The target is a bacterial VOC domain-containing protein.

Target sequence: MPNELNHFIVHCRNRRESAAFLADLMAAPAPFDYGRFTQVNTSNNVGIDFADDLVPADRINESHIAFLVTDEEFDAILARLKKNSVPFWPNPVKIREGEINHLFGGRGLYTLDPGGTVLAEFITTPYS

Starting minibinder sequence: SLADFSDLVLMLMHKNLHNSVYFNKYEKQYKKLIAKADNSPKADEKMKREVRLGLKIIRKKFKAAQ

Structure prediction before any mutation:
Amino acid sequence: MPNELNHFIVHCRNRRESAAFLADLMAAPAPFDYGRFTQVNTSNNVGIDFADDLVPADRINESHIAFLVTDEEFDAILARLKKNSVPFWPNPVKIREGEINHLFGGRGLYTLDPGGTVLAEFITTPYS
Amino acid sequence: SLADFSDLVLMLMHKNLHNSVYFNKYEKQYKKLIAKADNSPKADEKMKREVRLGLKIIRKKFKAAQ
């Protein structure tokens, strides 16, 4: 493949808090500081660089990141959300809290980082 | 199901917040969903309220994206 996604920046209100939330939820390696960023690494070697000092807090648009996960990973993520009383929704507008969707023959959910700027989506079947 | 169709169309509208041609196309489909729910004796009251709330929220996001 001649091009591969290597990394990207996500703006948030607290870089360490948002990075820890995502890494804990996904059981990813512990985040680490890299200059003004705190990085979470995906299993396919993409760096997610959280920054809290590049965009004023009142101007941060909601980021949307979707992760393709196995059924086993989805079960674990859902269990962590429930155990920690973290809200989740079957749609990106955050209605019907506590439900998941079954789009495209799989399962899906949306959840929000503690700072309210990063919408994480987890799906078991890719969109077609 | 009504819930699955609502989630799908909301997802499509959300992906098109910056493209009024496609947003308006999917909004028409969502409004048909609302009409179907309103006329169905099988749709419960909570579901009817939730689909209407969905339209309100996504329209607000659309206006903000312009």
């Amino acid at each position: 493949m001649p091009n591969e996604l290597n990394h990207f920046i996500v703006h948030c209100r607290n870089r360490r808090e948002s990075a820890a939330f995502l890494a804990d939820l996904m059981a990813a390696p512990a985040p680490f500081d890299y200059g003004r960023f705190t990085q979470v690494n995906t299993s396919n070697n993409v760096g997610i660089d959280f920054a809290d000092d590049l965009v004023p807090a009142d101007r941060i648009n909601e980021s949307h990141i979707a992760f393709l996960v196995t059924d086993e990973e989805f079960d674990a993520i859902l269990a962590r959300l429930k155990k920690n009383s973290v809200p989740f929704w079957p749609n990106p507008v955050k209605i019907r809290e506590g439900e998941i969707n079954h789009l495209f023959g799989g399962r899906g959910l949306y959840t929000l980082d503690p700072g309210g700027t990063v919408l994480a989506e987890f799906i078991t079947t890719p969109y077609s | 199901s009504l819930a699955d169709f609502s989630d799908l169309v909301l997802m499509l509208m959300h992906k098109n917040l910056h493209n009024s041609v496609y947003f308006n196309k999917y909004e028409k489909q969502y409004k048909k969903l609302i009409a179907k729910a309103d006329n169905s004796p099988k749709a419960d009251e909570k579901m009817k309220r939730e689909v209407r709330l969905g339209l309100k929220i996504i329209r607000k996001k659309f206006k903000a994206a312009q």

All structures and binding outcomes here are computed predictions, not measurements.

Problem: How do D7N, G54L and I58M affect the starting binder? Asp7, in helix 1, rests against target Pro90, Asn91 and Asn101, with a hydrogen bond to Asn91 and a salt bridge to Arg96. In helix 3, Gly54 grazes target Ile95 and Ile58 meets Val93.

Solution: The mutant probably far underperforms the start, which remains the incumbent. No reliable bound structure emerges. Leucine may crowd the space glycine leaves, but the mutations cannot be separated.

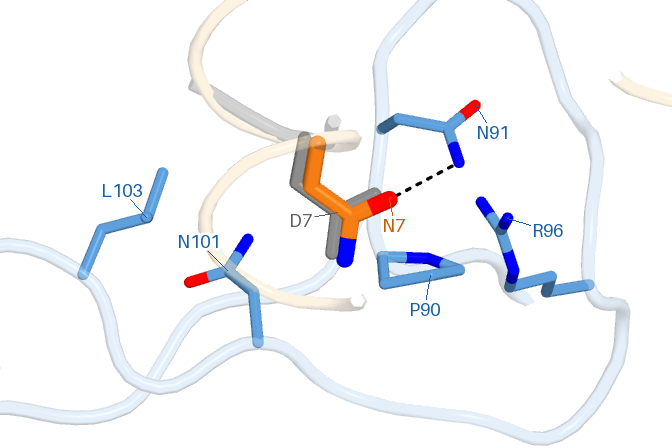
D7N near target Asn91 and Arg96, with the old side chain gray, the new one orange and target residues blue. In every panel, a dashed line is a polar contact in that particular model; the text counts only contacts that most of the models share.

Problem: Does the D4K, I58W mutant retain less affinity than the incumbent? Asp4, early in helix 1, brushes target His102 and Leu103, while Ile58 lies against target Val93.

Solution: Yes, it is predicted to retain far less, and its placement is uncertain. The charge reversal or tryptophan's bulk could be responsible.

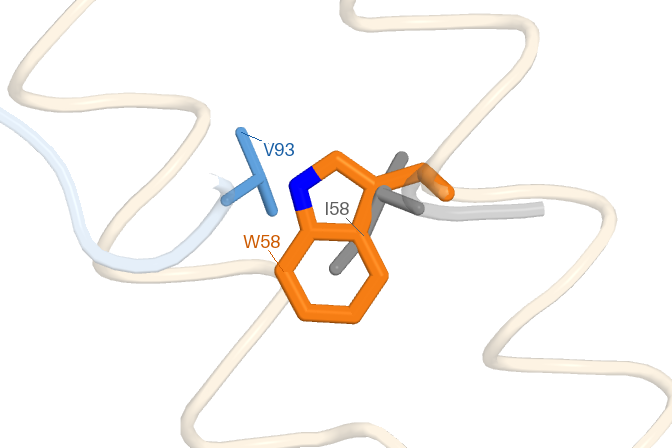
I58W beside target Val93.

Problem: Is the D4L, H14W, I58Y mutant a stronger binder? Asp4 skims target His102 and Leu103, His14 in helix 1 touches target Pro92, and Ile58 meets target Val93.

Solution: No, it is modelled as far weaker, with no dependable pose. Two larger aromatic side chains may not fit against this target loop.

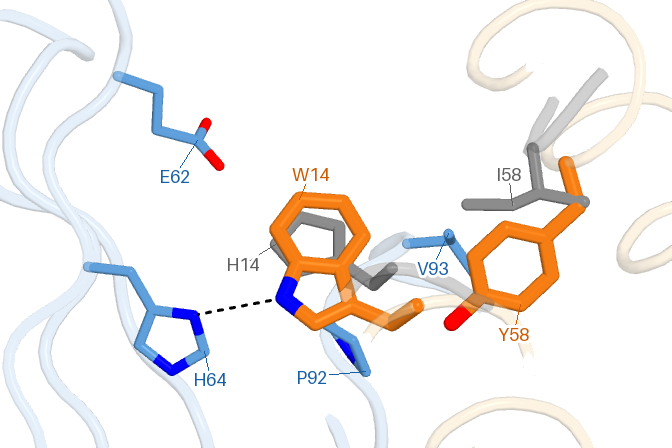
H14W and I58Y with target His64, Pro92 and Val93.

Problem: Is binding up, down or flat after H14N, M47F and K61M? His14 touches target Pro92. In helix 3, Met47 has no steady partner, and Lys61 leans on target Val93 near the similarly charged Lys94.

Solution: Predicted binding is up, and this mutant becomes the incumbent. Asn14 keeps target Pro92, Phe47 reaches target Arg96, Met61 only grazes target Val93, and Leu10 gains target Ile95. Laying a ring against arginine and removing repulsion between lysines are both plausible benefits.

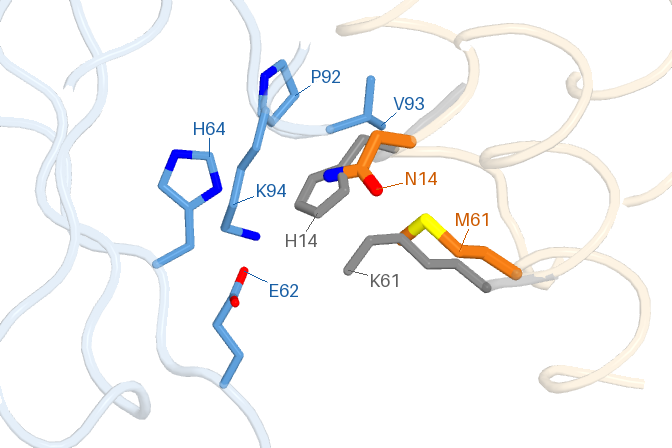
H14N and K61M with target Pro92, Val93 and Lys94.

Problem: After D4V, D7A and L10A, how well does the design bind? Asp4 brushes target His102 and Leu103, Asp7 bonds to target Asn91 and Arg96, and Leu10 in helix 1 nestles against target Asn91, Val93 and Ile95.

Solution: Probably far less well, and no convincing complex forms. Alanine can supply neither aspartate's polar bonds nor leucine's nonpolar surface, which likely undermines the middle of the interface.

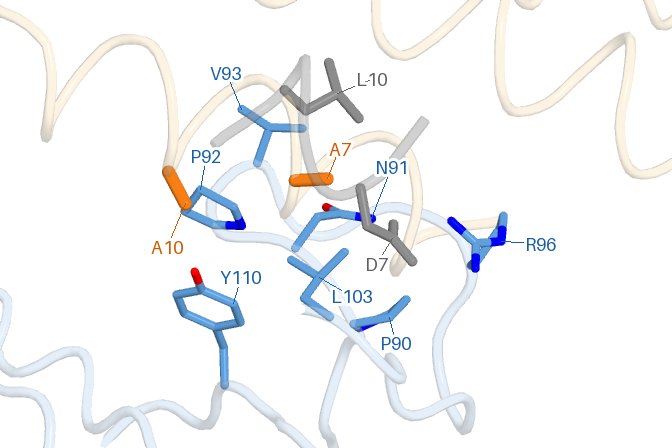
D7A and L10A overlaid on the incumbent's pose, near target Asn91, Val93 and Arg96.

Problem: Does the D4M, E50R mutant gain or lose affinity? Asp4 lightly touches target His102 and Leu103. Glu50, in helix 3, lies against target Arg96, close to the target's negative Glu99.

Solution: It loses much of its predicted affinity and cannot be placed reliably. Arg50 might repel target Arg96, although the loss of Asp4 may also matter.

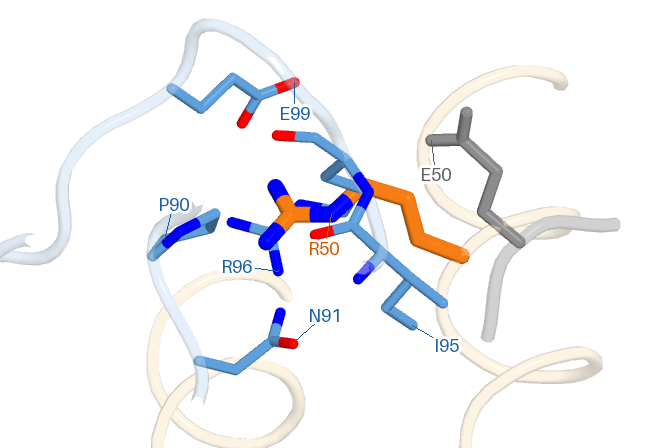
E50R overlaid on the incumbent's pose, near target Arg96 and Glu99.

Problem: How does the S6V, D7N mutant compare with the incumbent? Ser6, in helix 1, just reaches target Arg96, while Asp7 forms a salt bridge with that arginine and a hydrogen bond with target Asn91.

Solution: It probably outperforms the incumbent, and replaces it. Val6 grazes target Ile95 and Arg96, and Asn7 hydrogen-bonds to target Asn91 and Arg96. Asp4 settles against target Leu103, and Glu50 gains a hydrogen bond to the target's backbone at Arg96. Both helices may sit more snugly, though neither mutation earns the credit alone.

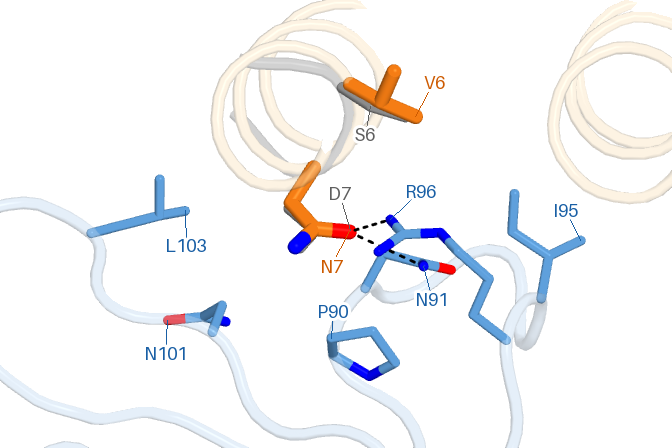
S6V and D7N with target Asn91, Ile95 and Arg96.

Problem: Does the N14S, I58M mutant retain less affinity? Asn14 rests on target Pro92, and Ile58 on target Val93.

Solution: Yes, its computed affinity is lower. Met58 still meets target Val93, but Ser14 scarcely reaches target Pro92, and Glu50 loses its hydrogen bond to the target's backbone. Serine may be too short, or flexible methionine may seat helix 3 differently.

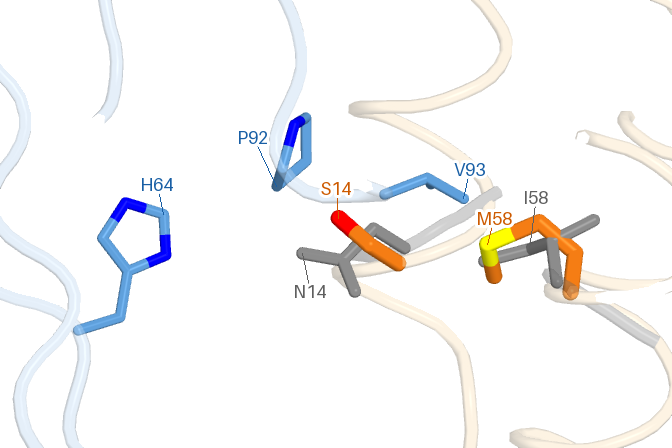
N14S and I58M with target Pro92 and Val93.

Problem: Do N14I and E50Q make a stronger binder? Asn14 touches target Pro92, while Glu50 lies along target Arg96 and hydrogen-bonds to its backbone.

Solution: No, predicted binding is about equal, so the incumbent stays. Ile14 touches target Pro92 and Val93, and Gln50 keeps the backbone bond, which needs no charge. Binder Ala3 and Met11 gain contacts while Asn7 loses target Asn101 and Ile58 loses target Val93, so the changes may cancel.

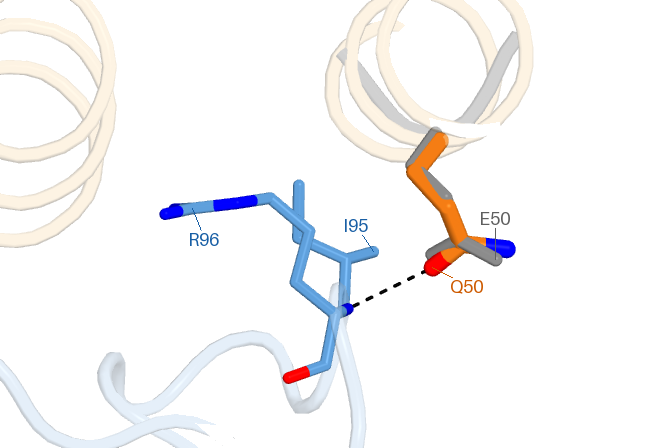
E50Q beside target Ile95 and Arg96.

Problem: Does binding rise, fall or hold after N7D and L10F? Asn7 hydrogen-bonds to target Asn91 and Arg96, and Leu10 sits among target Asn91, Val93 and Ile95.

Solution: It falls steeply in the prediction. Asp7 regains its salt bridge and Phe10 keeps leucine's partners, but Asp4 loses target His102 and Leu103, and Met11 also parts from that leucine. The larger ring may lever helix 1 away from those residues.

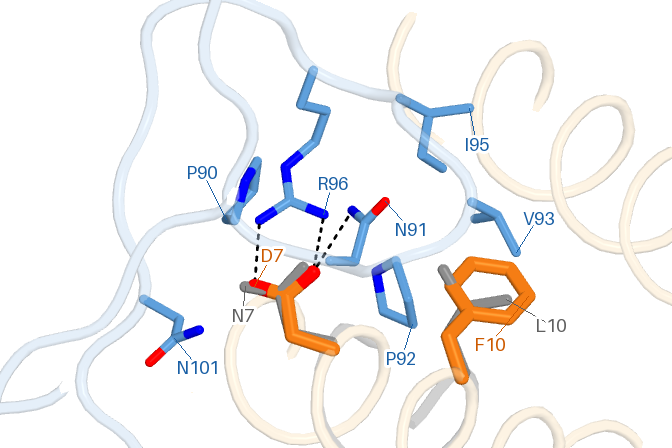
N7D and L10F with target Asn91, Val93, Ile95 and Arg96.

Problem: How well does the design bind after D4L, N14L and E50N? In the incumbent, Asp4 presses against target His102 and Leu103 and hydrogen-bonds to the His102 backbone. Asn14 touches target Pro92, and Glu50 bonds to the backbone of target Arg96.

Solution: Probably much less well, with no trustworthy pose. Leucine cannot make Asp4's hydrogen bond, and asparagine may be too short to make Glu50's.

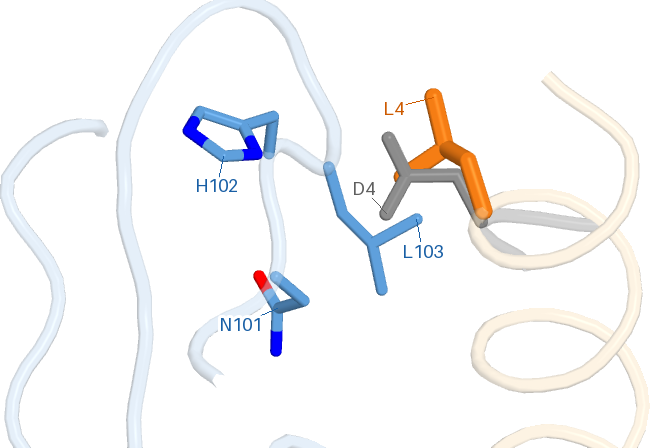
D4L overlaid on the incumbent's pose, near target His102 and Leu103.

Problem: Is affinity gained or lost with A3I, D4Y and V6E? Near the start of helix 1, Ala3 grazes target Arg96, Asp4 bonds to the backbone of target His102, and Val6 brushes target Ile95 and Arg96.

Solution: A large loss is predicted, and the bound arrangement is unresolved. Tyrosine may be too bulky to reproduce Asp4's hydrogen bond, though the other mutations could contribute.

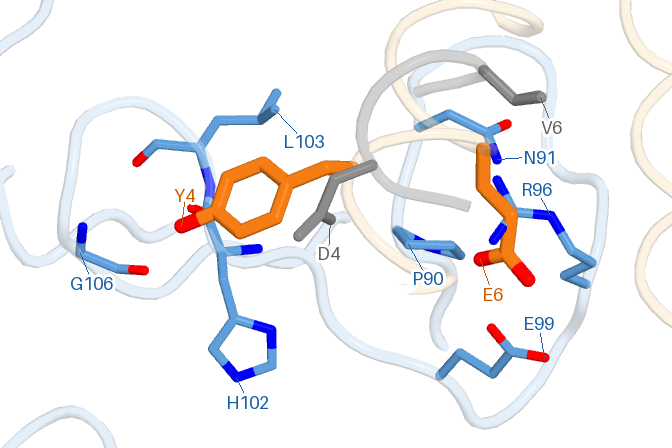
D4Y and V6E overlaid on the incumbent's pose, near target Arg96, Glu99, His102 and Leu103.

Problem: What do N7D and D44T do to this binder? Asn7 hydrogen-bonds to target Asn91 and Arg96, while Asp44, in a binder loop, makes no lasting target contact.

Solution: The mutant probably outperforms the incumbent and is carried forward. Asp7 restores the salt bridge to target Arg96, Leu8 gains target Leu103, and Met11 gains target Pro92. The charge pair may help, while contacts explain no role for Thr44, which has no steady target partner. The result also points to L10F as the likelier cause of the drop with N7D and L10F.

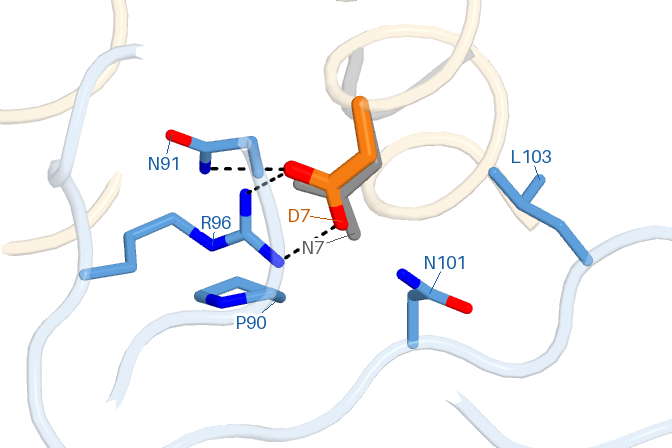
N7D with target Pro90, Asn91, Arg96 and Asn101.

Problem: Is less affinity retained after M11E and Y30F? Met11, in helix 1, lies against target Pro92, Leu103 and Tyr127. Tyr30, in helix 2, skims target Ile95.

Solution: Yes, less is expected. Glu11 keeps target Pro92 and Tyr127 and hydrogen-bonds to target Tyr110, but loses the leucine contact and sits near target Glu121. Phe30 has no steady contact. Placing a charge among nonpolar groups, near another acid, may cost more than the new bond returns.

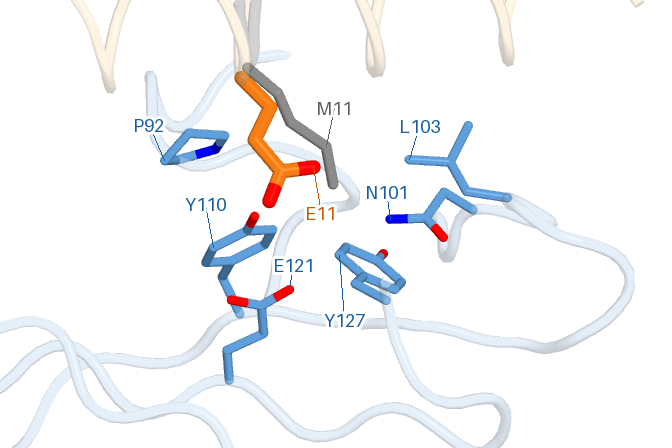
M11E with target Pro92, Leu103, Tyr110, Glu121 and Tyr127.

Problem: Is the D4L, L10P, N14Q mutant stronger? Asp4 holds target His102 and Leu103, Leu10 contacts target Asn91, Val93 and Ile95, and Asn14 meets target Pro92.

Solution: No, it is predicted to be far weaker and finds no clear pose. Proline likely disrupts helix 1, and Asp4's hydrogen bond is forfeited too.

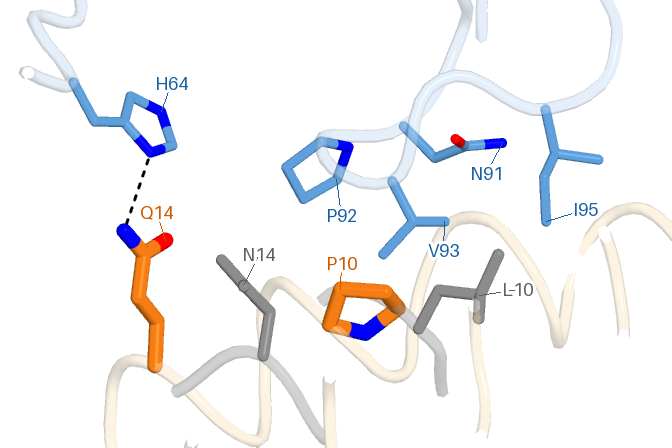
L10P and N14Q overlaid on the incumbent's pose, near target Asn91, Pro92 and Val93.

Problem: Up, down or flat: where does binding go after L10E, I57L and I58V? Leu10 and both helix 3 isoleucines converge on target Val93, with Leu10 also touching target Asn91 and Ile95.

Solution: Modelled binding goes far down, leaving no reliable complex. Burying glutamate in this nonpolar cluster is the likeliest problem, though the two milder mutations may also loosen it.

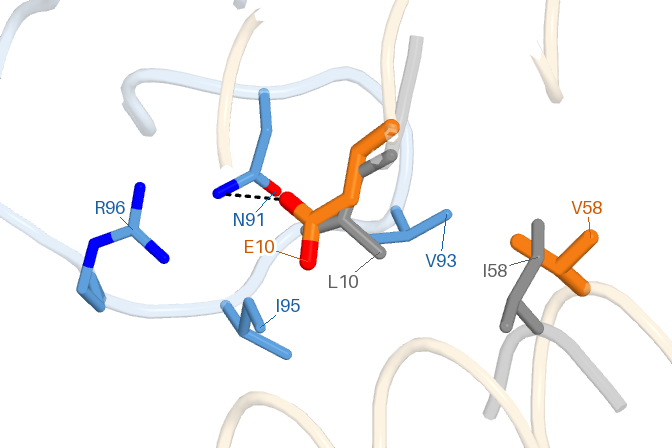
L10E and I58V overlaid on the incumbent's pose, near target Val93 and Ile95.

Problem: How well does the A3Y, D7L, L10Q mutant bind? Ala3 brushes target Arg96, Asp7 bonds to target Asn91 and Arg96, and Leu10 fits against target Asn91, Val93 and Ile95.

Solution: Probably far less well than the incumbent, and its position is uncertain. The chemistry seems mismatched twice, with a nonpolar side chain facing polar partners and a polar one facing mostly nonpolar partners.

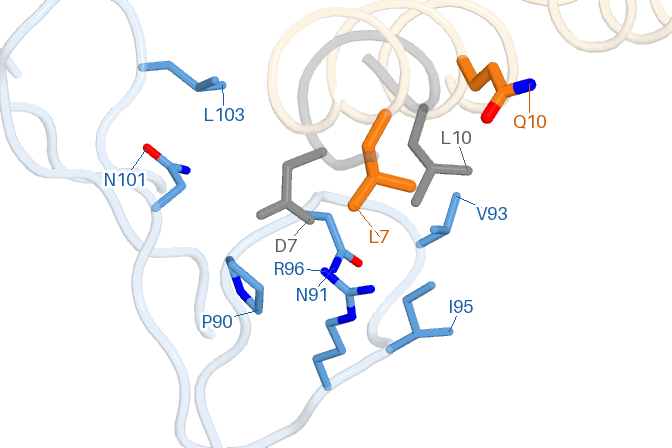
D7L and L10Q overlaid on the incumbent's pose, near target Asn91, Val93, Ile95 and Arg96.

The best design overall is the incumbent established by N7D and D44T. It differs from the start by S6V, H14N, D44T, M47F and K61M, and is predicted to bind far better.

Final sequence: SLADFVDLVLMLMNKNLHNSVYFNKYEKQYKKLIAKADNSPKATEKFKREVRLGLKIIRKMFKAAQ

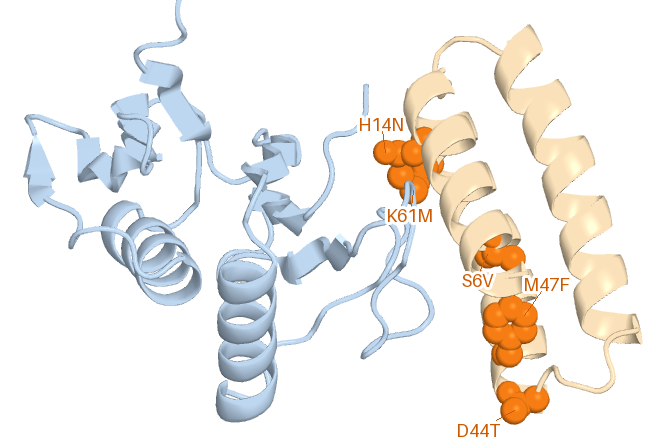
The final complex, with the target pale blue, the binder pale orange and side chains that differ from the start as orange spheres.

The predictions favor a binder whose helices 1 and 3 grip the target loop from Pro90 to Arg96. Aliphatic side chains suit target Val93 and Ile95, which binder Leu10, Leu53, Ile57 and Ile58 cover between them. Binder Leu8 and Met11 extend that nonpolar surface to target Leu103.

Polar contacts flank this packing. Binder position 7 suits aspartate or asparagine, bonding to target Asn91 and Arg96, while Asp4 and Glu50 hydrogen-bond to the target's backbone. The favored design also places Phe47 against target Arg96, Asn14 against target Pro92 and an uncharged residue at position 61, although these arrive together.

The predictions disfavor mutants that replace Asp4, change Leu10's size or polarity, make position 7 nonpolar, or put an acid at 11, arginine at 50 or an aromatic ring at 58. Each of these comes with other mutations, so the individual preferences remain inferences.